# Side-chain variants of a minibinder against ferritin

The target is ferritin.

Target sequence: MATVVKIVPRTSRTQNLFEEQVGNELAVAQQYLAIAVWFDQRDLPRLASYFYRHSVKKRNDAMRIVQYMLDNNIEVEIPGVPAARNTFEDPRELIALALEKERAVTDEVTTLSQTLREDEDYLGEQFMRWFLTEQVEQVAEMTTMLDVMDRSQGNMFDMEDYLKRDPIGDDRNESAAPRTAGGTL

Starting binder sequence: SDEEARELLSRLDDLFAQMLDFRVERADAGTITDAQYDRIAYLLAEVVKIMDALEDAVENGDDLGEVEDRIDRAEDAYEEERDIIIASNQ

All structures and outcomes described here are computed predictions, and none has been confirmed by experiment.

## 1. Arg23→Gly

The binder edit Arg23→Gly comes out far behind the starting design in the prediction. In helix 1 of that parent, Arg23 only grazes target Thr106 and Asp107, yet the variant cannot be placed reliably on ferritin. Such light contacts hardly explain the loss. Glycine is flexible and tends to destabilize helices, which may matter more.

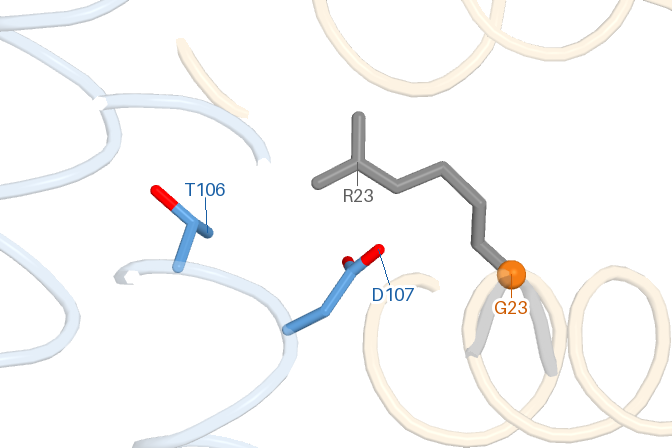
Arg23→Gly laid onto the parent's pose near target Thr106 and Asp107, with the old side chain in gray, the new residue in orange and target residues in blue. The close-ups each come from a single predicted structure, whose polar contacts are dashed; the description keeps to bonds found in a majority of the models.

## 2. Val24→Leu/Glu25→Arg

Predicted affinity decreases sharply with Val24→Leu/Glu25→Arg in helix 1. Leucine lies against target Asp107 and Thr110 as valine does, but Arg25 finds no lasting partner to replace the hydrogen bond from Glu25 to target Gln114. The binder shifts, and its Asp21 loses a salt bridge to target Arg117. Either edit could be responsible.

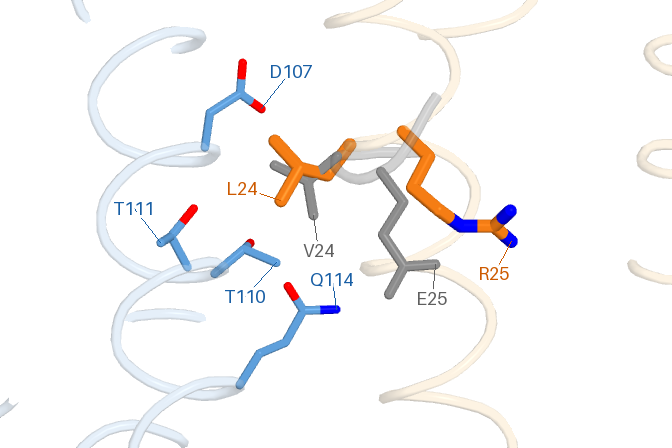
Val24→Leu/Glu25→Arg with target Asp107, Thr110, Thr111 and Gln114.

## 3. Phe16→Asn

Phe16→Asn is predicted to diminish binding greatly. The parent's aromatic ring projects from helix 1 onto target Leu132, Thr133 and Val136, a largely nonpolar patch. With asparagine, no dependable binding mode emerges, probably because a small polar amide cannot cover this surface and is costly to remove from water.

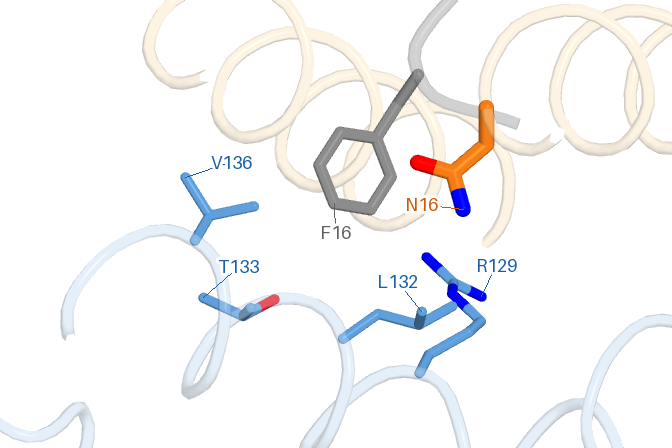
Phe16→Asn with target Arg129, Leu132, Thr133 and Val136.

## 4. Val24→Met

With Val24→Met, the design falls well behind the parent in the prediction. Methionine still meets target Asp107 and Thr110, but binder Glu25 loses its hydrogen bond to target Gln114, and binder Tyr37 no longer rests against target Asp107. The longer side chain appears to keep its own contacts at its neighbors' expense.

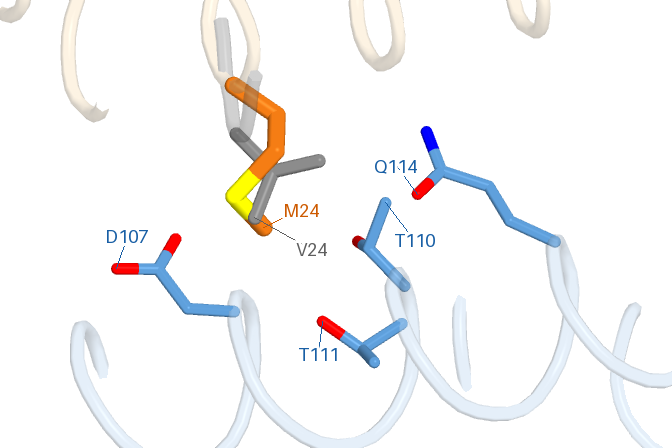
Val24→Met with target Asp107, Thr110, Thr111 and Gln114.

## 5. Ala5→Asp

Predicted affinity increases with Ala5→Asp, and this variant becomes the parent. Neither residue makes a persistent contact with ferritin, so the contacts do not explain the gain. Position 5 lies near the start of helix 1, where a negative charge might stabilize the binder by complementing the helix dipole.

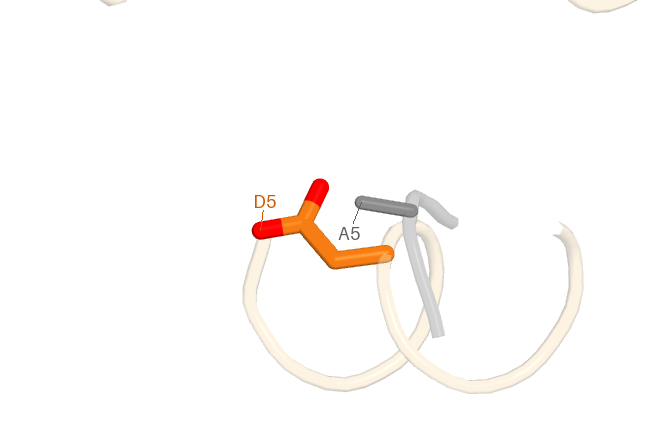
Ala5→Asp, with no target residue near enough to be drawn.

## 6. Asp38→Gln/Asp52→Tyr

The helix 2 pair Asp38→Gln/Asp52→Tyr is predicted to diminish binding severely. In the parent, Asp38 forms a salt bridge with target Arg103, while Asp52 sits near the like charge of target Glu137. The variant has no well-defined placement. Losing the bridge or adding a bulky ring may outweigh any relief of repulsion, but the effects cannot be separated.

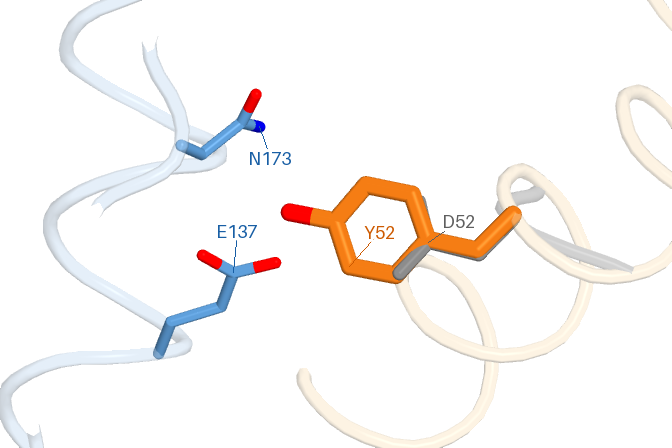
Asp52→Tyr laid onto the parent's pose, with target Glu137 and Asn173.

## 7. Val48→Ala

A large decrease in predicted affinity follows Val48→Ala. From helix 2, valine contacts target Thr133, Val136 and Glu137, whereas alanine meets target Arg129 in a shifted pose. Binder Asp13 switches its salt bridge from target Arg129 to Arg117, and binder Met51 and Glu55 engage Arg129. These new contacts apparently cannot make up for valine's nonpolar bulk.

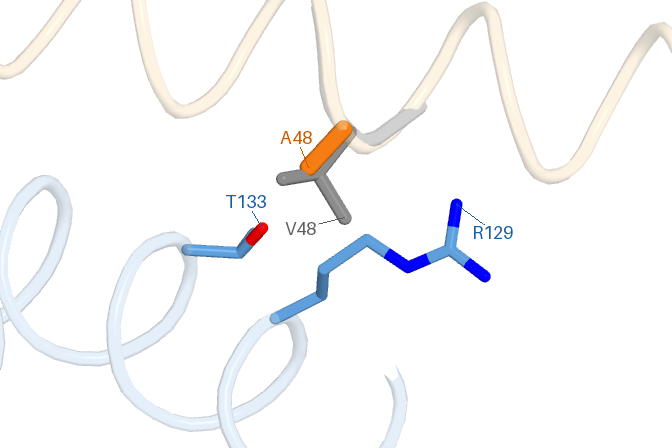
Val48→Ala with target Arg129 and Thr133, the parent laid onto the variant's pose.

## 8. Arg23→Lys/Ala45→Leu

In the prediction, Arg23→Lys/Ala45→Leu comes out far behind. Both original residues make only glancing contact, Arg23 with target Thr106 and Asp107, and Ala45 of helix 2 with target Val136 and Ala140. The variant's position on ferritin is uncertain. Leucine may crowd a close approach, or lysine may substitute poorly for arginine, but neither edit is tested alone.

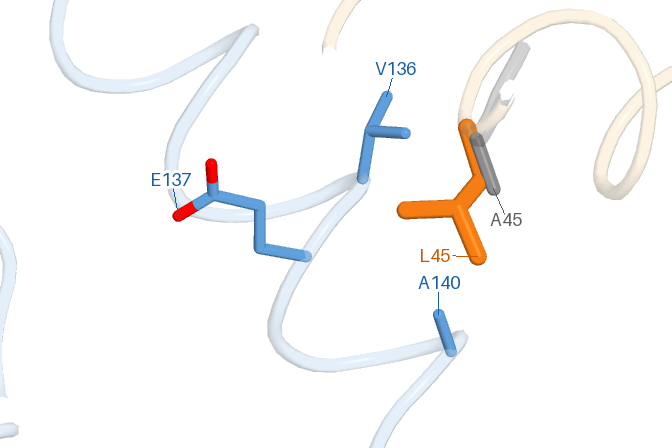
Ala45→Leu laid onto the parent's pose, with target Val136, Glu137 and Ala140.

## 9. Leu44→Phe

Leu44→Phe markedly decreases predicted affinity. Leucine in helix 2 nestles against target Val136, and the phenylalanine variant yields no reliable complex. Because both side chains are hydrophobic, the likely difficulty is shape: a broad, rigid ring may not fit the space that leucine fills.

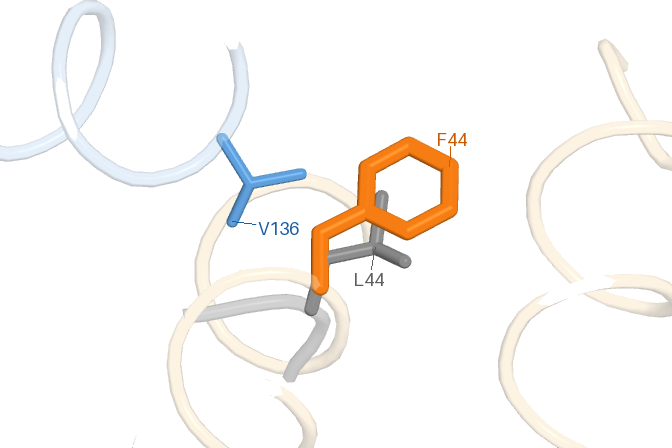
Leu44→Phe laid onto the parent's pose, with target Val136.

## 10. Asp21→Leu/Leu44→Tyr

Together, Asp21→Leu/Leu44→Tyr are predicted to diminish binding greatly. In helix 1 of the parent, Asp21 hydrogen-bonds to target Gln114 and pairs with target Arg117, and a leucine side chain can do neither. Tyrosine again puts a ring where binder Leu44 meets target Val136. The variant cannot be positioned with confidence, and both edits plausibly contribute.

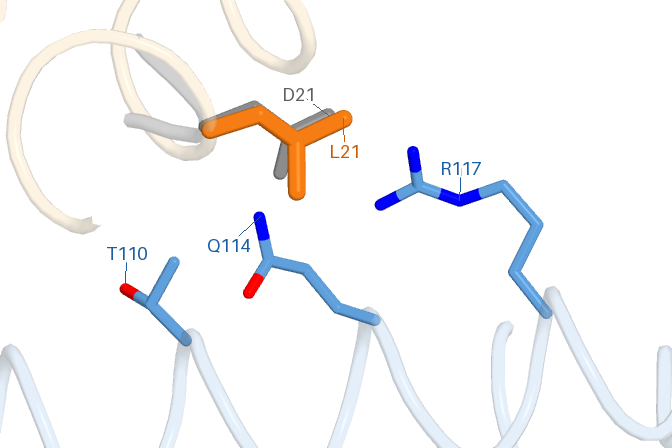
Asp21→Leu laid onto the parent's pose, with target Thr110, Gln114 and Arg117.

## 11. Val24→Ala

The Val24→Ala variant comes out a long way behind in the prediction. Alanine only brushes target Asp107 and Thr110, which valine contacts closely. Binder Asp34 gains a salt bridge to target Arg103, but binder Asp13 and Val48 lose packing against target Arg129 and Glu137, respectively. Taken with the methionine result, this suggests a narrow size preference at position 24.

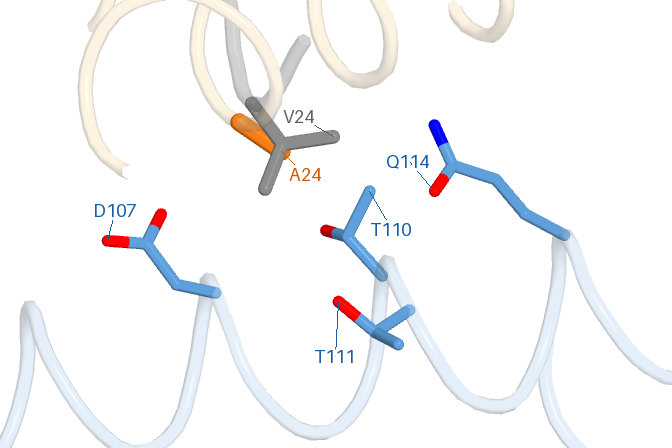
Val24→Ala with target Asp107, Thr110, Thr111 and Gln114.

## 12. Tyr37→Arg/Asp38→Glu

Tyr37→Arg/Asp38→Glu is predicted to boost binding, and both helix 2 edits join Ala5→Asp in the new parent. Tyrosine lies against target Arg103 and Asp107 and hydrogen-bonds to the latter, whereas arginine forms a salt bridge with Asp107. Position 38 trades its bridge to target Arg103 for contact with target Val139.

The binder also moves. Its Arg23 now pairs with target Asp107, its Leu20 meets target Ser113, and its Asp13 leaves target Arg129 for Arg117. Better charge pairing around Asp107 may underlie the gain, although this comparison alone cannot credit either edit.

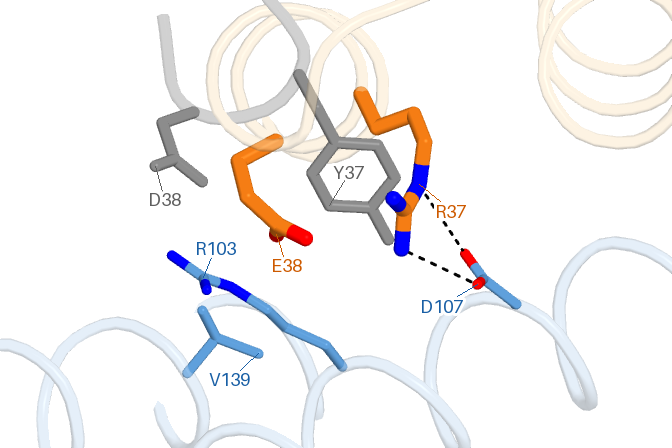
Tyr37→Arg/Asp38→Glu with target Arg103, Asp107 and Val139.

## 13. Val48→Arg

Predicted affinity decreases steeply with Val48→Arg. In the current parent, valine rests against target Arg129 and Thr133, and replacing it leaves no convincing bound arrangement. A long, positive side chain beside Arg129 probably brings both crowding and repulsion.

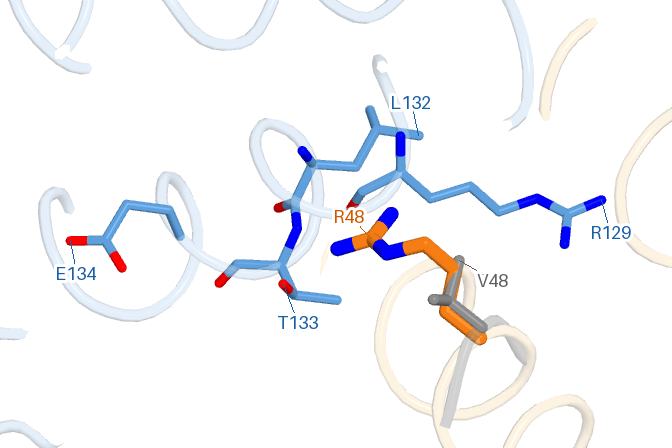
Val48→Arg laid onto the parent's pose, with target Arg129, Leu132, Thr133 and Glu134.

## 14. Leu20→Gly

Leu20→Gly puts the design far behind its parent in the prediction. Leucine reaches from helix 1 to target Ser113, while glycine only skims target Thr110 and Gln114. One turn along, binder Val24 also loses its packing against those two residues. Removing the side chain likely leaves a gap and may loosen the helix.

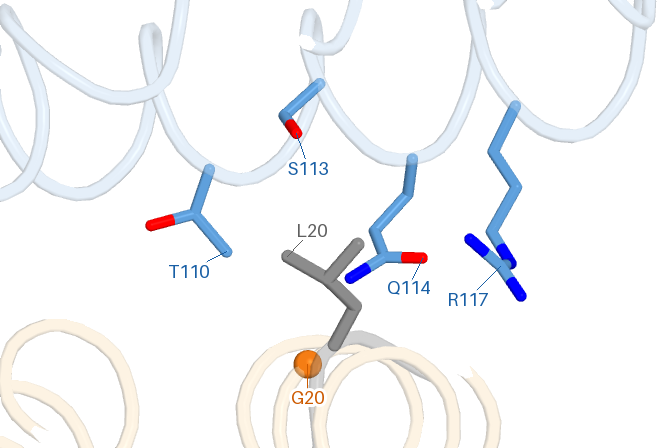
Leu20→Gly with target Thr110, Ser113, Gln114 and Arg117.

## 15. Leu20→Phe/Asp21→Lys

Binding is predicted to diminish substantially with Leu20→Phe/Asp21→Lys. The parent's Leu20 contacts target Ser113 and its Asp21 hydrogen-bonds to target Gln114, but the variant has no trustworthy placement. The ring may be too large, and lysine may be repelled by nearby target Arg117. Their separate contributions are unknown.

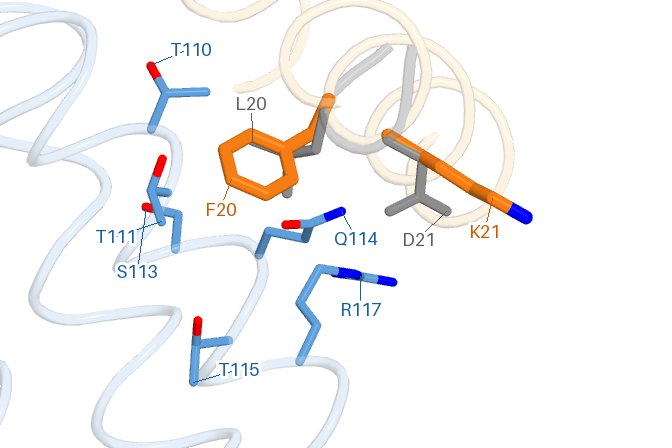
Leu20→Phe/Asp21→Lys laid onto the parent's pose, with target Thr110, Ser113, Gln114 and Arg117.

## 16. Val24→Ala

Repeated on the current parent, Val24→Ala again brings a large decrease in predicted affinity. Valine now sits against target Thr110 and Gln114, and with alanine the binder adopts no clear orientation. The two extra methyl groups of valine therefore seem to matter in both the earlier pose and the present one.

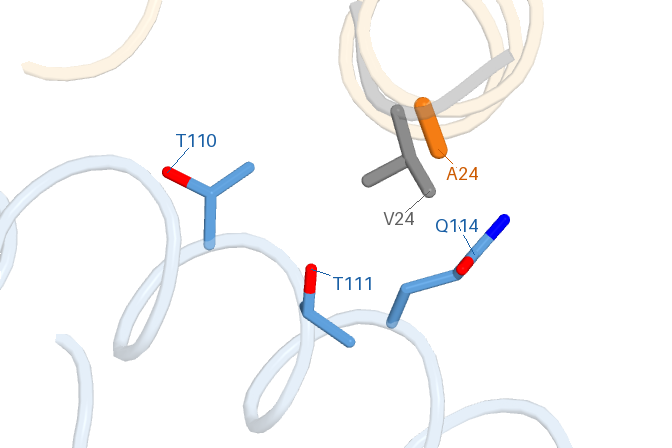
Val24→Ala laid onto the parent's pose, with target Thr110, Thr111 and Gln114.

## 17. Glu38→Asp

Glu38→Asp comes out ahead in the prediction and is retained. Glutamate lies against target Val139, whereas aspartate restores the salt bridge to target Arg103, and binder Met51 loses contact with target Arg129. The shorter side chain probably places the same charge more favorably. This design differs from variant 5 only by Tyr37→Arg, so that edit is beneficial in the prediction without Asp38→Glu.

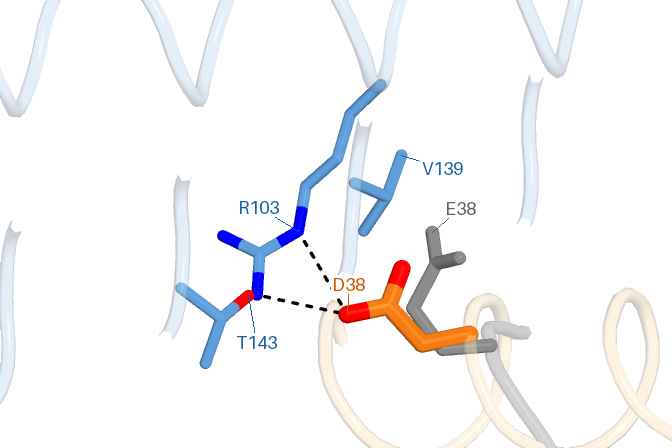
Glu38→Asp with target Arg103, Val139 and Thr143.

## Final design and preferences of the target

Variant 17 is the best design overall. It carries Ala5→Asp/Tyr37→Arg and comes out far ahead of the start in the prediction, with a confidently modelled interface.

Final binder sequence: SDEEDRELLSRLDDLFAQMLDFRVERADAGTITDAQRDRIAYLLAEVVKIMDALEDAVENGDDLGEVEDRIDRAEDAYEEERDIIIASNQ

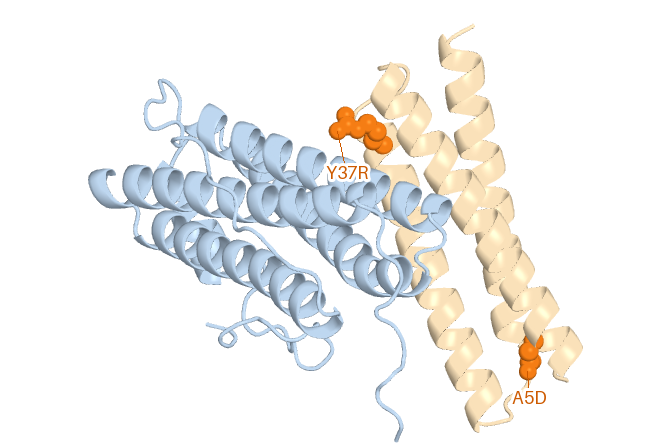
The whole final complex, with ferritin in pale blue, the binder in pale orange and side chains that differ from the start as orange spheres.

The predictions favor two binder helices that present closely fitted nonpolar side chains to ferritin's helical surface. Binder Phe16 and Leu44 cover target Leu132, binder Ala45 meets target Thr133 and Val136, and binder Val48 lies against target Arg129. Binder Leu20 and Val24 share the surface around target Thr110 and Gln114. Among the residues tried, the preference is for an aromatic ring at 16, leucine at 20 and 44, and compact valine at 24 and 48.

Around this core, the predictions favor complementary polar groups. Binder Arg23 and Arg37 pair with target Asp107, binder Asp34 and Asp38 with target Arg103, and binder Asp13 with target Arg117, while binder Asp21 hydrogen-bonds to target Gln114. Aspartate is preferred to glutamate at 38 and, away from the interface, to alanine at 5.

The changes to avoid, according to the predictions, are glycine at 20 or 23, a small polar residue at 16, an aromatic ring at 44, a smaller or longer side chain at 24, and a smaller or long, positive one at 48.